A tyrosine exposed on a beta strand lay at the heart of the binding site on this target, a type II toxin-antitoxin system RelE/ParE family toxin from Verrucomicrobiota. Around it were hydrophobic strand residues, a helix and arginine-rich loops.

Target sequence: MAWALQIWSPVFCRHFDRLPPGIQADITHKVDELGKRLNNWPHDRLQGRPEFKLRVGDYRVLYDFDLAAGKLYLLYVGNRREIYKRT

Starting minibinder, 90 residues: MKRIDFISDLVEYILANEPVYDEGEILEVTEEDFKEIEKIFKKYEKFLTEEDKKLFKEFKEAYKKGKGAEEALARIYAYMIKELVKELSQ

Predicted complex (target, then binder):
């Protein structure tokens, strides 16, 4: 079985490392499943954007991939918010 | 200090400060956003390409006009995501 090689961006690493262990486990599991099924995954491309999103509970993983190279680029992870943070 | 650090800091700022952005909604550019983004471009001045400079100039002009800054920032974001993938693929 050839899983995609995961390439973690620096910002993905920083945000992932700060997540609770349970959330880290959930993200890891779903990212691994995505990498196994890269060419058959129902990839959800953000409208008007070059990247895709993967939902993990209240979190989103932003990613891109290269099927020919067997690579999965993890670009960002963050908690979804419905309201502006601004004050 | 490297180009990927510039891209990462900029993408991180945009995504962390615009929580509705990842659903395709229009960004709202505040004075704080403009100042922080300008700081990032200045911090990494030696690593900017000509396209980076062009995009920032367009963003700055739109911000000063009070119209179109959100669209200009969205263009910067999309470009930086592509640049991030390019850096990661090398």
């Amino acid at each position: 079985m050839a899983w995609a090689l995961q390439i973690w961006s620096p910002v993905f690493c920083r945000h992932f490392d700060r997540l609770p262990p349970g959330i880290q486990a959930d993200i890891t599991h779903k990212v691994d499943e995505l990498g196994k099924r890269l060419n058959n995954w129902p990839h959800d491309r953000l409208q008007g954007r070059p990247e895709f999103k993967l939902r993990v509970g209240d979190y989103r993983v932003l990613y891109d991939f290269d099927l020919a190279a067997g690579k999965l680029y993890l670009l960002y992870v963050g908690n979804r918010r419905e309201i502006y943070k601004r004050t | 200090m490297k180009r990927i650090d510039f891209i990462s800091d900029l993408v991180e700022y945009i995504l962390a400060n615009e929580p509705v952005y990842d659903e395709g909604e229009i960004l709202e550019v505040t004075e704080e956003d403009f100042k922080e983004i300008e700081k990032i471009f200045k911090k990494y001045e030696k690593f900017l390409t000509e396209e980076d400079k062009k995009l920032f100039k367009e963003f700055k002009e739109a911000y000063k006009k009070g119209k179109g800054a959100e669209e200009a920032l969205a263009r910067i974001y999309a470009y930086m995501i592509k640049e991030l993938v390019k850096e990661l693929s090398q």

All structures and outcomes described here came from computation, and none was checked by experiment. Each round altered the best design so far, called the parent sequence.

## Round 1: Glu18Asp and Ser89Ile

With Glu18Asp and Ser89Ile, predicted binding was much weaker. In binder helix 1, the shorter aspartate lost the salt bridge from Glu18 to target Arg86, and binder Asp33 lost its bridge to that arginine too. Position 89, in helix 4, still lay against target Tyr73. Releasing Arg86 may have been costly, although the two substitutions could not be judged separately.

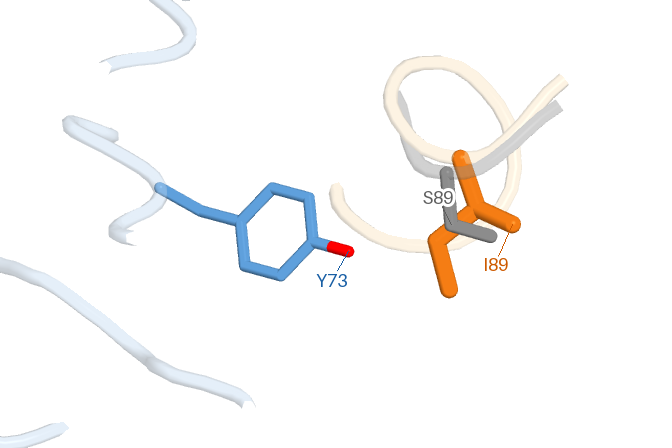
Ser89Ile beside target Tyr73, with the old side chain gray, the new one orange and the target blue. Here and below, any dashes link polar atoms that lie close in one sampled model; the text counts only contacts that most of the models share.

## Round 2: Glu12Met and Glu25Asp

Glu12Met with Glu25Asp gave a far poorer predicted binder. Glu12, in helix 1, had touched target Val11, formed a salt bridge with Arg14 and hydrogen-bonded to His15. Uncharged methionine only grazed the latter two. Binder loop position 25 made no lasting contact either way, so the lost polar bonds were the likelier cause.

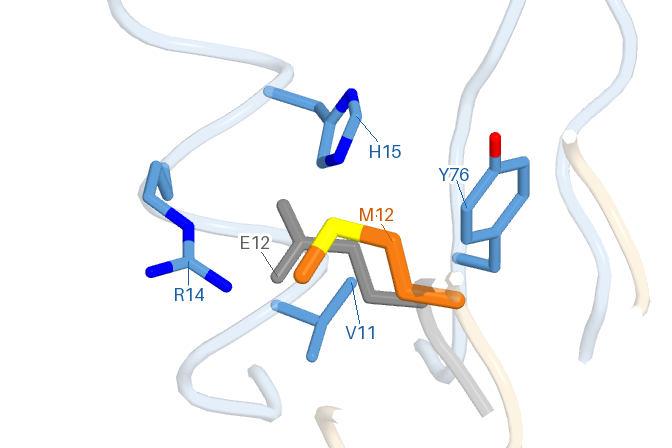
Glu12Met with target Val11, Arg14, His15 and Tyr76.

## Round 3: Ala16Val and Val20Tyr

The design carrying Ala16Val and Val20Tyr was predicted to bind more tightly. In helix 1, Ala16 had brushed target Tyr76, and the larger valine also brushed His15. Loop position 20 had no stable contact before or after, while binder Pro19 gained packing against target Ile83. These small changes did not clearly explain the gain. Both substitutions entered the parent sequence.

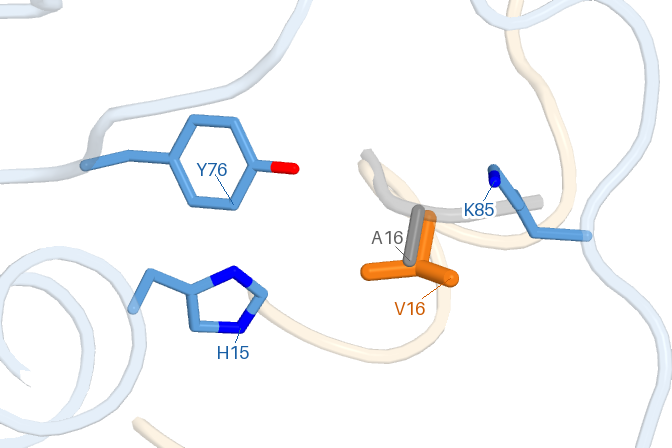
Ala16Val with target His15, Tyr76 and Lys85.

## Round 4: Leu15Phe and Glu32Asp

Leu15Phe and Glu32Asp lowered predicted affinity sharply. Like leucine, the phenylalanine in helix 1 rested on target Leu62 and Tyr76, and position 32 in helix 2 stayed out of contact. Binder Glu12 and Tyr20 even gained packing. The ring may have fitted less well than leucine, but the contacts revealed no clear cause.

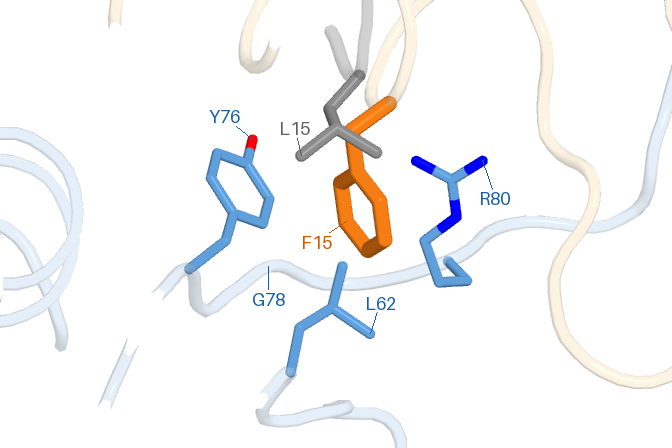
Leu15Phe with target Leu62, Tyr76, Gly78 and Arg80.

## Round 5: Tyr77Lys and Ser89Trp

The predicted effect of Tyr77Lys and Ser89Trp was strongly negative, and the binder could not be placed reliably. In helix 4, Tyr77 had offered packing and hydrogen bonds to target Arg49 and Glu51, while Ser89 had touched target Tyr73. Losing the aromatic ring, adding bulk at the helix end, or both could have been responsible.

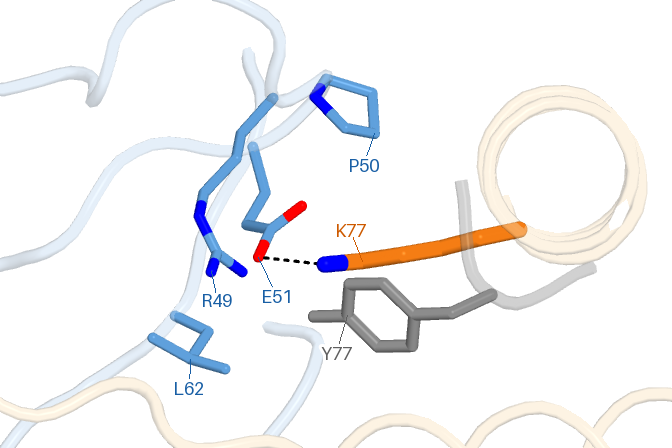
Tyr77Lys with target Arg49, Pro50, Glu51 and Leu62.

## Round 6: Asn17Asp and Thr30Trp

After Asn17Asp and Thr30Trp, the design was predicted to bind much more weakly. Asn17, in helix 1, had made a backbone hydrogen bond to target Arg86, whereas aspartate merely skimmed Arg81. Binder loop position 30 stayed in faint contact with target Arg86. The lost bond was a plausible cause, since a side chain can influence where its backbone sits.

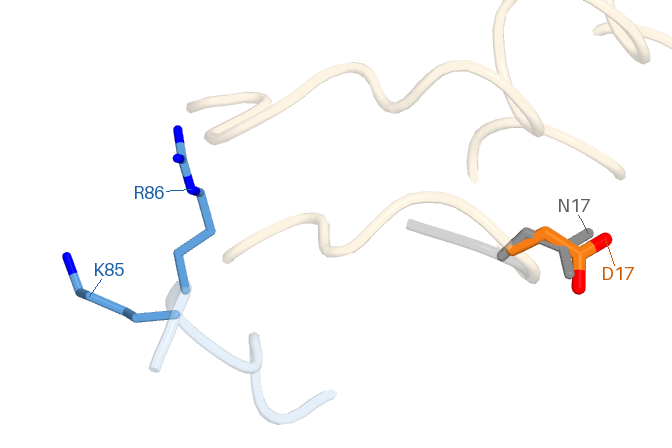
Asn17Asp with target Lys85 and Arg86.

## Round 7: Tyr13Lys and Ala78Met

Tyr13Lys together with Ala78Met weakened predicted binding. Position 13 in helix 1 had no persistent target contact in either form, and position 78 in helix 4 met target Pro50 as both alanine and methionine. The contacts left the decline unexplained.

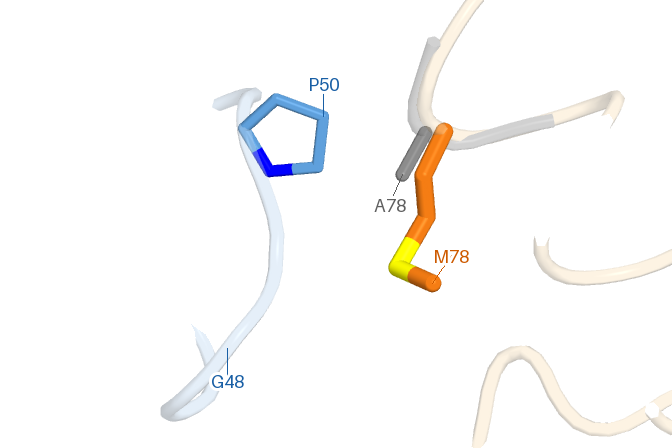
Ala78Met with target Gly48 and Pro50.

## Round 8: Val85Tyr and Leu88Trp

Predicted affinity was far lower with Val85Tyr and Leu88Trp, and no dependable bound arrangement emerged. In helix 4, Val85 had nestled against target Asp64, Tyr73 and Leu75, and Leu88 against target Ile7, Ser9 and Tyr73. This closely fitted surface probably lacked room for one or both aromatic rings.

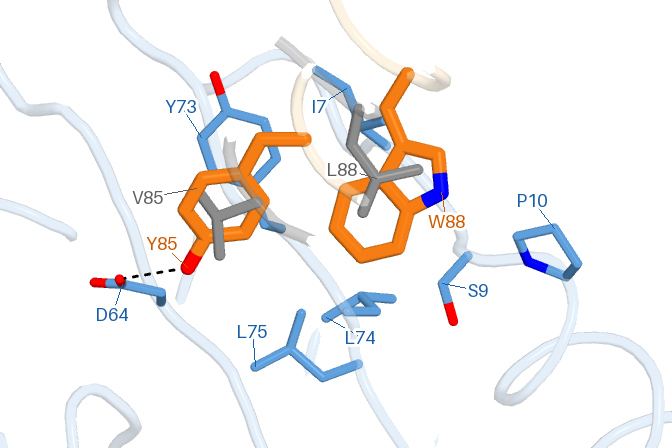
Val85Tyr and Leu88Trp with target residues including Ile7, Ser9, Asp64, Tyr73 and Leu75.

## Round 9: Glu18Met and Pro19Asn

Glu18Met and Pro19Asn produced a better predicted binder. Methionine gave up the salt bridge to target Arg86, keeping only a light touch. In the following loop, asparagine traded proline's packing on target Ile83 for a hydrogen bond to the backbone of Tyr84. Binder Tyr20, Tyr21 and Ile81 also gained packing against target Arg49, Tyr76 and Glu51, respectively.

Removing the rigid proline may have let the loop settle onto the target, though neither substitution was tested alone. Both were carried into the parent sequence.

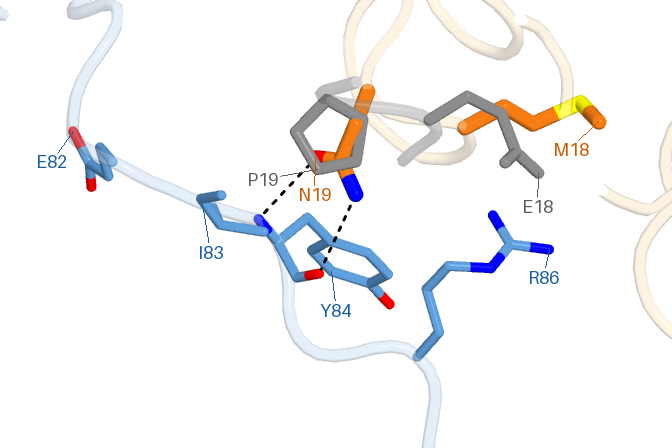
Glu18Met and Pro19Asn with target Glu82, Ile83, Tyr84 and Arg86.

## Round 10: Glu12Tyr and Met18Lys

Glu12Tyr and Met18Lys made predicted binding much weaker. Tyrosine lay against target Val11 and His15 without glutamate's polar bonds, and lysine found no steady partner. Binder Asn17 and Asp33 lost their bonds to target Arg86, as did binder Asn19 to target Tyr84. Besides the missing acid, a positive charge near the target's basic tail may have hurt.

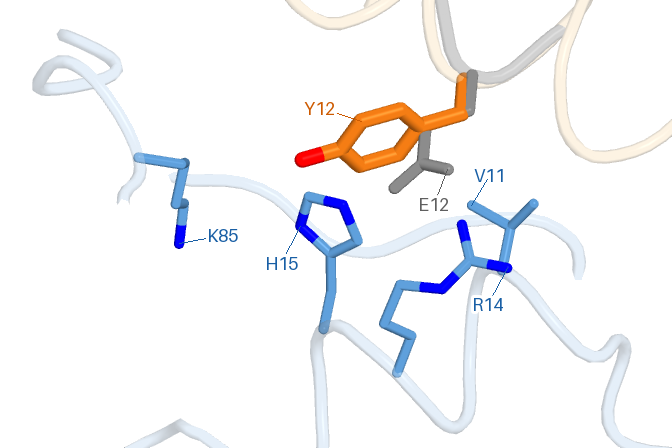
Glu12Tyr with target Val11, Arg14, His15 and Lys85.

## Round 11: Asn17Ile and Val85His

Asn17Ile paired with Val85His had a large negative predicted effect. Isoleucine lost asparagine's packing on target Tyr84 and its backbone bond to Arg86. Histidine hydrogen-bonded to target Asp64 and still met Tyr73, but no longer Leu75. The salt bridge from binder Asp22 to target Lys53 also disappeared. The new hydrogen bond apparently could not repay these losses.

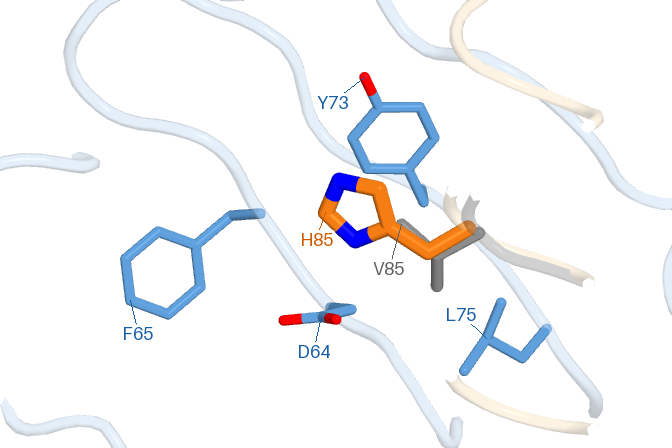
Val85His with target Asp64, Phe65, Tyr73 and Leu75.

## Round 12: Glu28Lys and Lys67Glu

Glu28Lys and Lys67Glu left predicted affinity essentially unchanged. Both charge reversals lay in binder loops, with position 28 only grazing target Arg86 and position 67 out of contact, which probably explained the tolerance. Neither was kept.

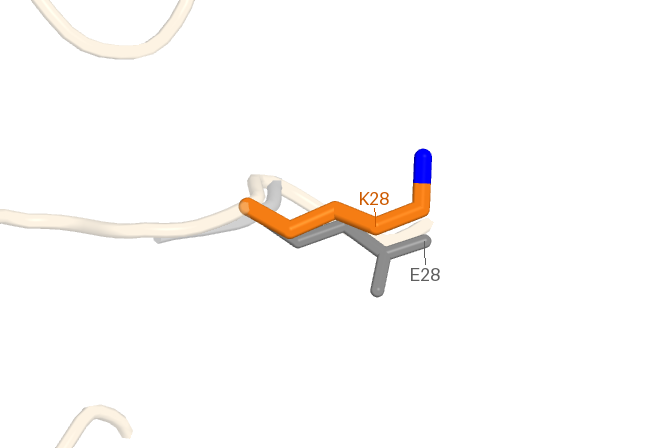
Glu28Lys, with no target residue near enough to be drawn.

## Round 13: Tyr21Leu and Glu23Tyr

With Tyr21Leu and Glu23Tyr, predicted binding was about the same. Binder loop residue Tyr21 had touched target Tyr76, Asn79 and Arg80 and hydrogen-bonded to the backbone of Arg80 and Glu82. Leucine instead leaned on target Arg60, Leu62, Tyr76 and Gly78.

Binder position 23 exchanged a salt bridge with target Lys53, and an unfavorable closeness to Asp44, for a backbone hydrogen bond to Arg49. Gains and losses may have cancelled, and the parent sequence was retained.

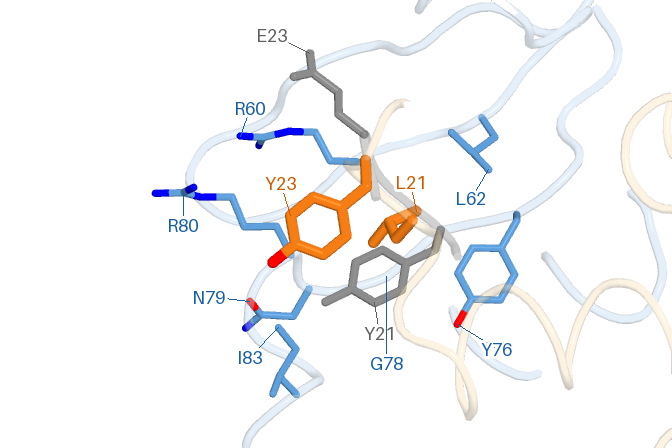
Tyr21Leu and Glu23Tyr with target residues including Arg60, Leu62, Tyr76 and Arg80.

## Round 14: Glu12Thr and Ile81Lys

Glu12Thr and Ile81Lys yielded a much poorer predicted binder whose position on the target was uncertain. Threonine removed the charge that had paired with target Arg14, while lysine put a charge where Ile81, in helix 4, had rested on target Pro50 and Glu51. Either could have disrupted the interface.

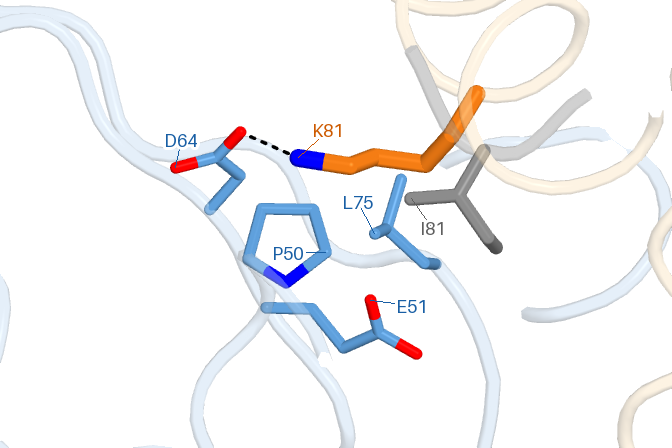
Ile81Lys with target Pro50, Glu51, Asp64 and Leu75.

## Round 15: Glu12Asp and Ser89Val

Predicted affinity fell steeply with Glu12Asp and Ser89Val. Aspartate kept the hydrogen bond to target His15 but lost Val11 and Arg14, the latter pairing with binder Asp9 instead. Valine preserved the contact with target Tyr73, while binder Asn19 lost its bond to target Tyr84. Reach may have mattered alongside charge at position 12, though the valine could also have contributed.

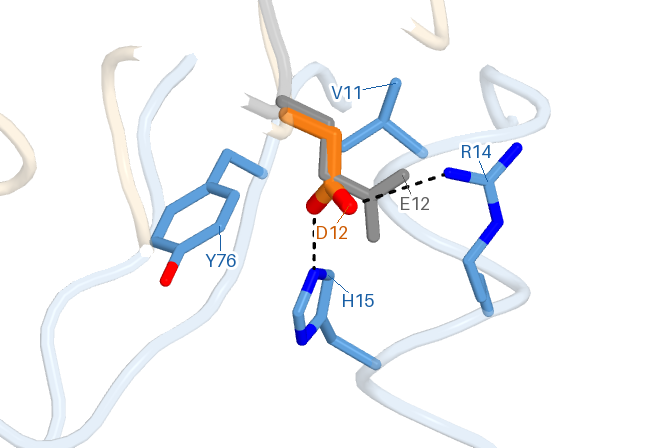
Glu12Asp with target Val11, Arg14, His15 and Tyr76.

## Round 16: Ser8Val and Glu23Asp

The variant with Ser8Val and Glu23Asp was predicted to bind more weakly. In helix 1, valine pressed on target Val11, which serine had only brushed. Aspartate lost the salt bridge to target Lys53 and bonded to Gly48, backbone to backbone. The binder shifted: its Glu12 left target Val11 for Tyr76, its Val16 left Tyr76 for Lys85, and its Asn17 released Arg86. This rearrangement may have outweighed the new contacts.

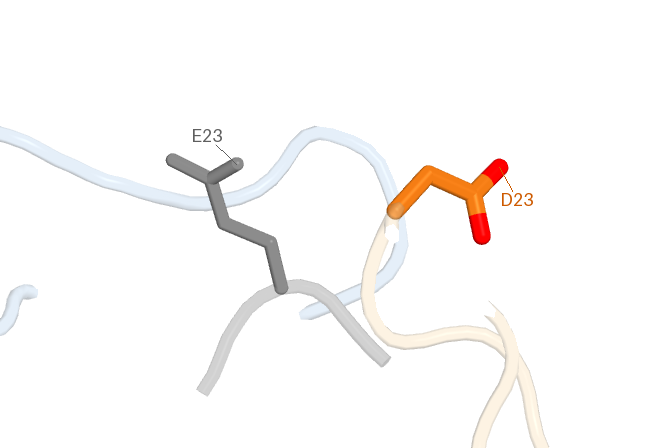
Glu23Asp, with the old binder laid onto the new pose and no target residue near enough to be drawn.

## What the predictions favored

The best design came from round 9 and carried Ala16Val, Glu18Met, Pro19Asn and Val20Tyr. It was predicted to bind far more tightly than the starting design, with a confidently modelled interface.

Final sequence: MKRIDFISDLVEYILVNMNYYDEGEILEVTEEDFKEIEKIFKKYEKFLTEEDKKLFKEFKEAYKKGKGAEEALARIYAYMIKELVKELSQ

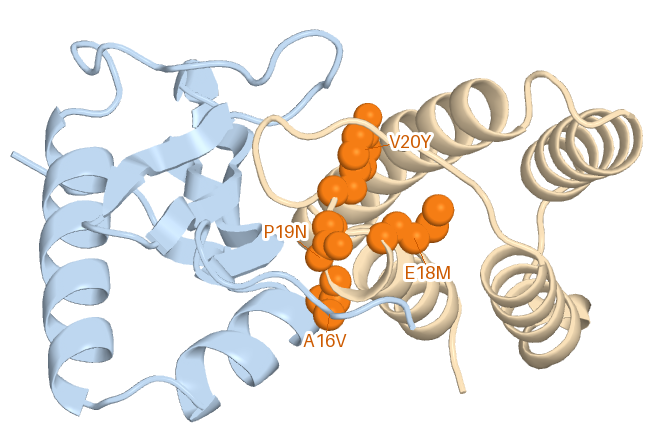
The final complex, with the target pale blue, the binder pale orange and side chains that differ from the start as orange spheres.

Because substitutions came in pairs, the preferences of single positions remained inferences. In binder helix 1, the predictions favored glutamate at 12 for target Arg14 and His15, leucine at 15 and valine at 16 against target Tyr76, and asparagine at 17 beside the target's tail. They also favored a hydrogen-bonding residue at 19 for the backbone of target Tyr84, tyrosine at 20 against target Arg49, and an intact bridge from binder Asp33 to target Arg86.

In binder helix 4, they favored tyrosine at 77 for target Arg49 and Glu51, small residues at 78 and 89, and aliphatic side chains at 81, 85 and 88 over target Pro50 and the strands. They disfavored added bulk or charge on that helix face, every replacement tried for binder Glu12, and changes that loosened the hold of binder Asn17, Asn19 or Asp33 on the target's tail.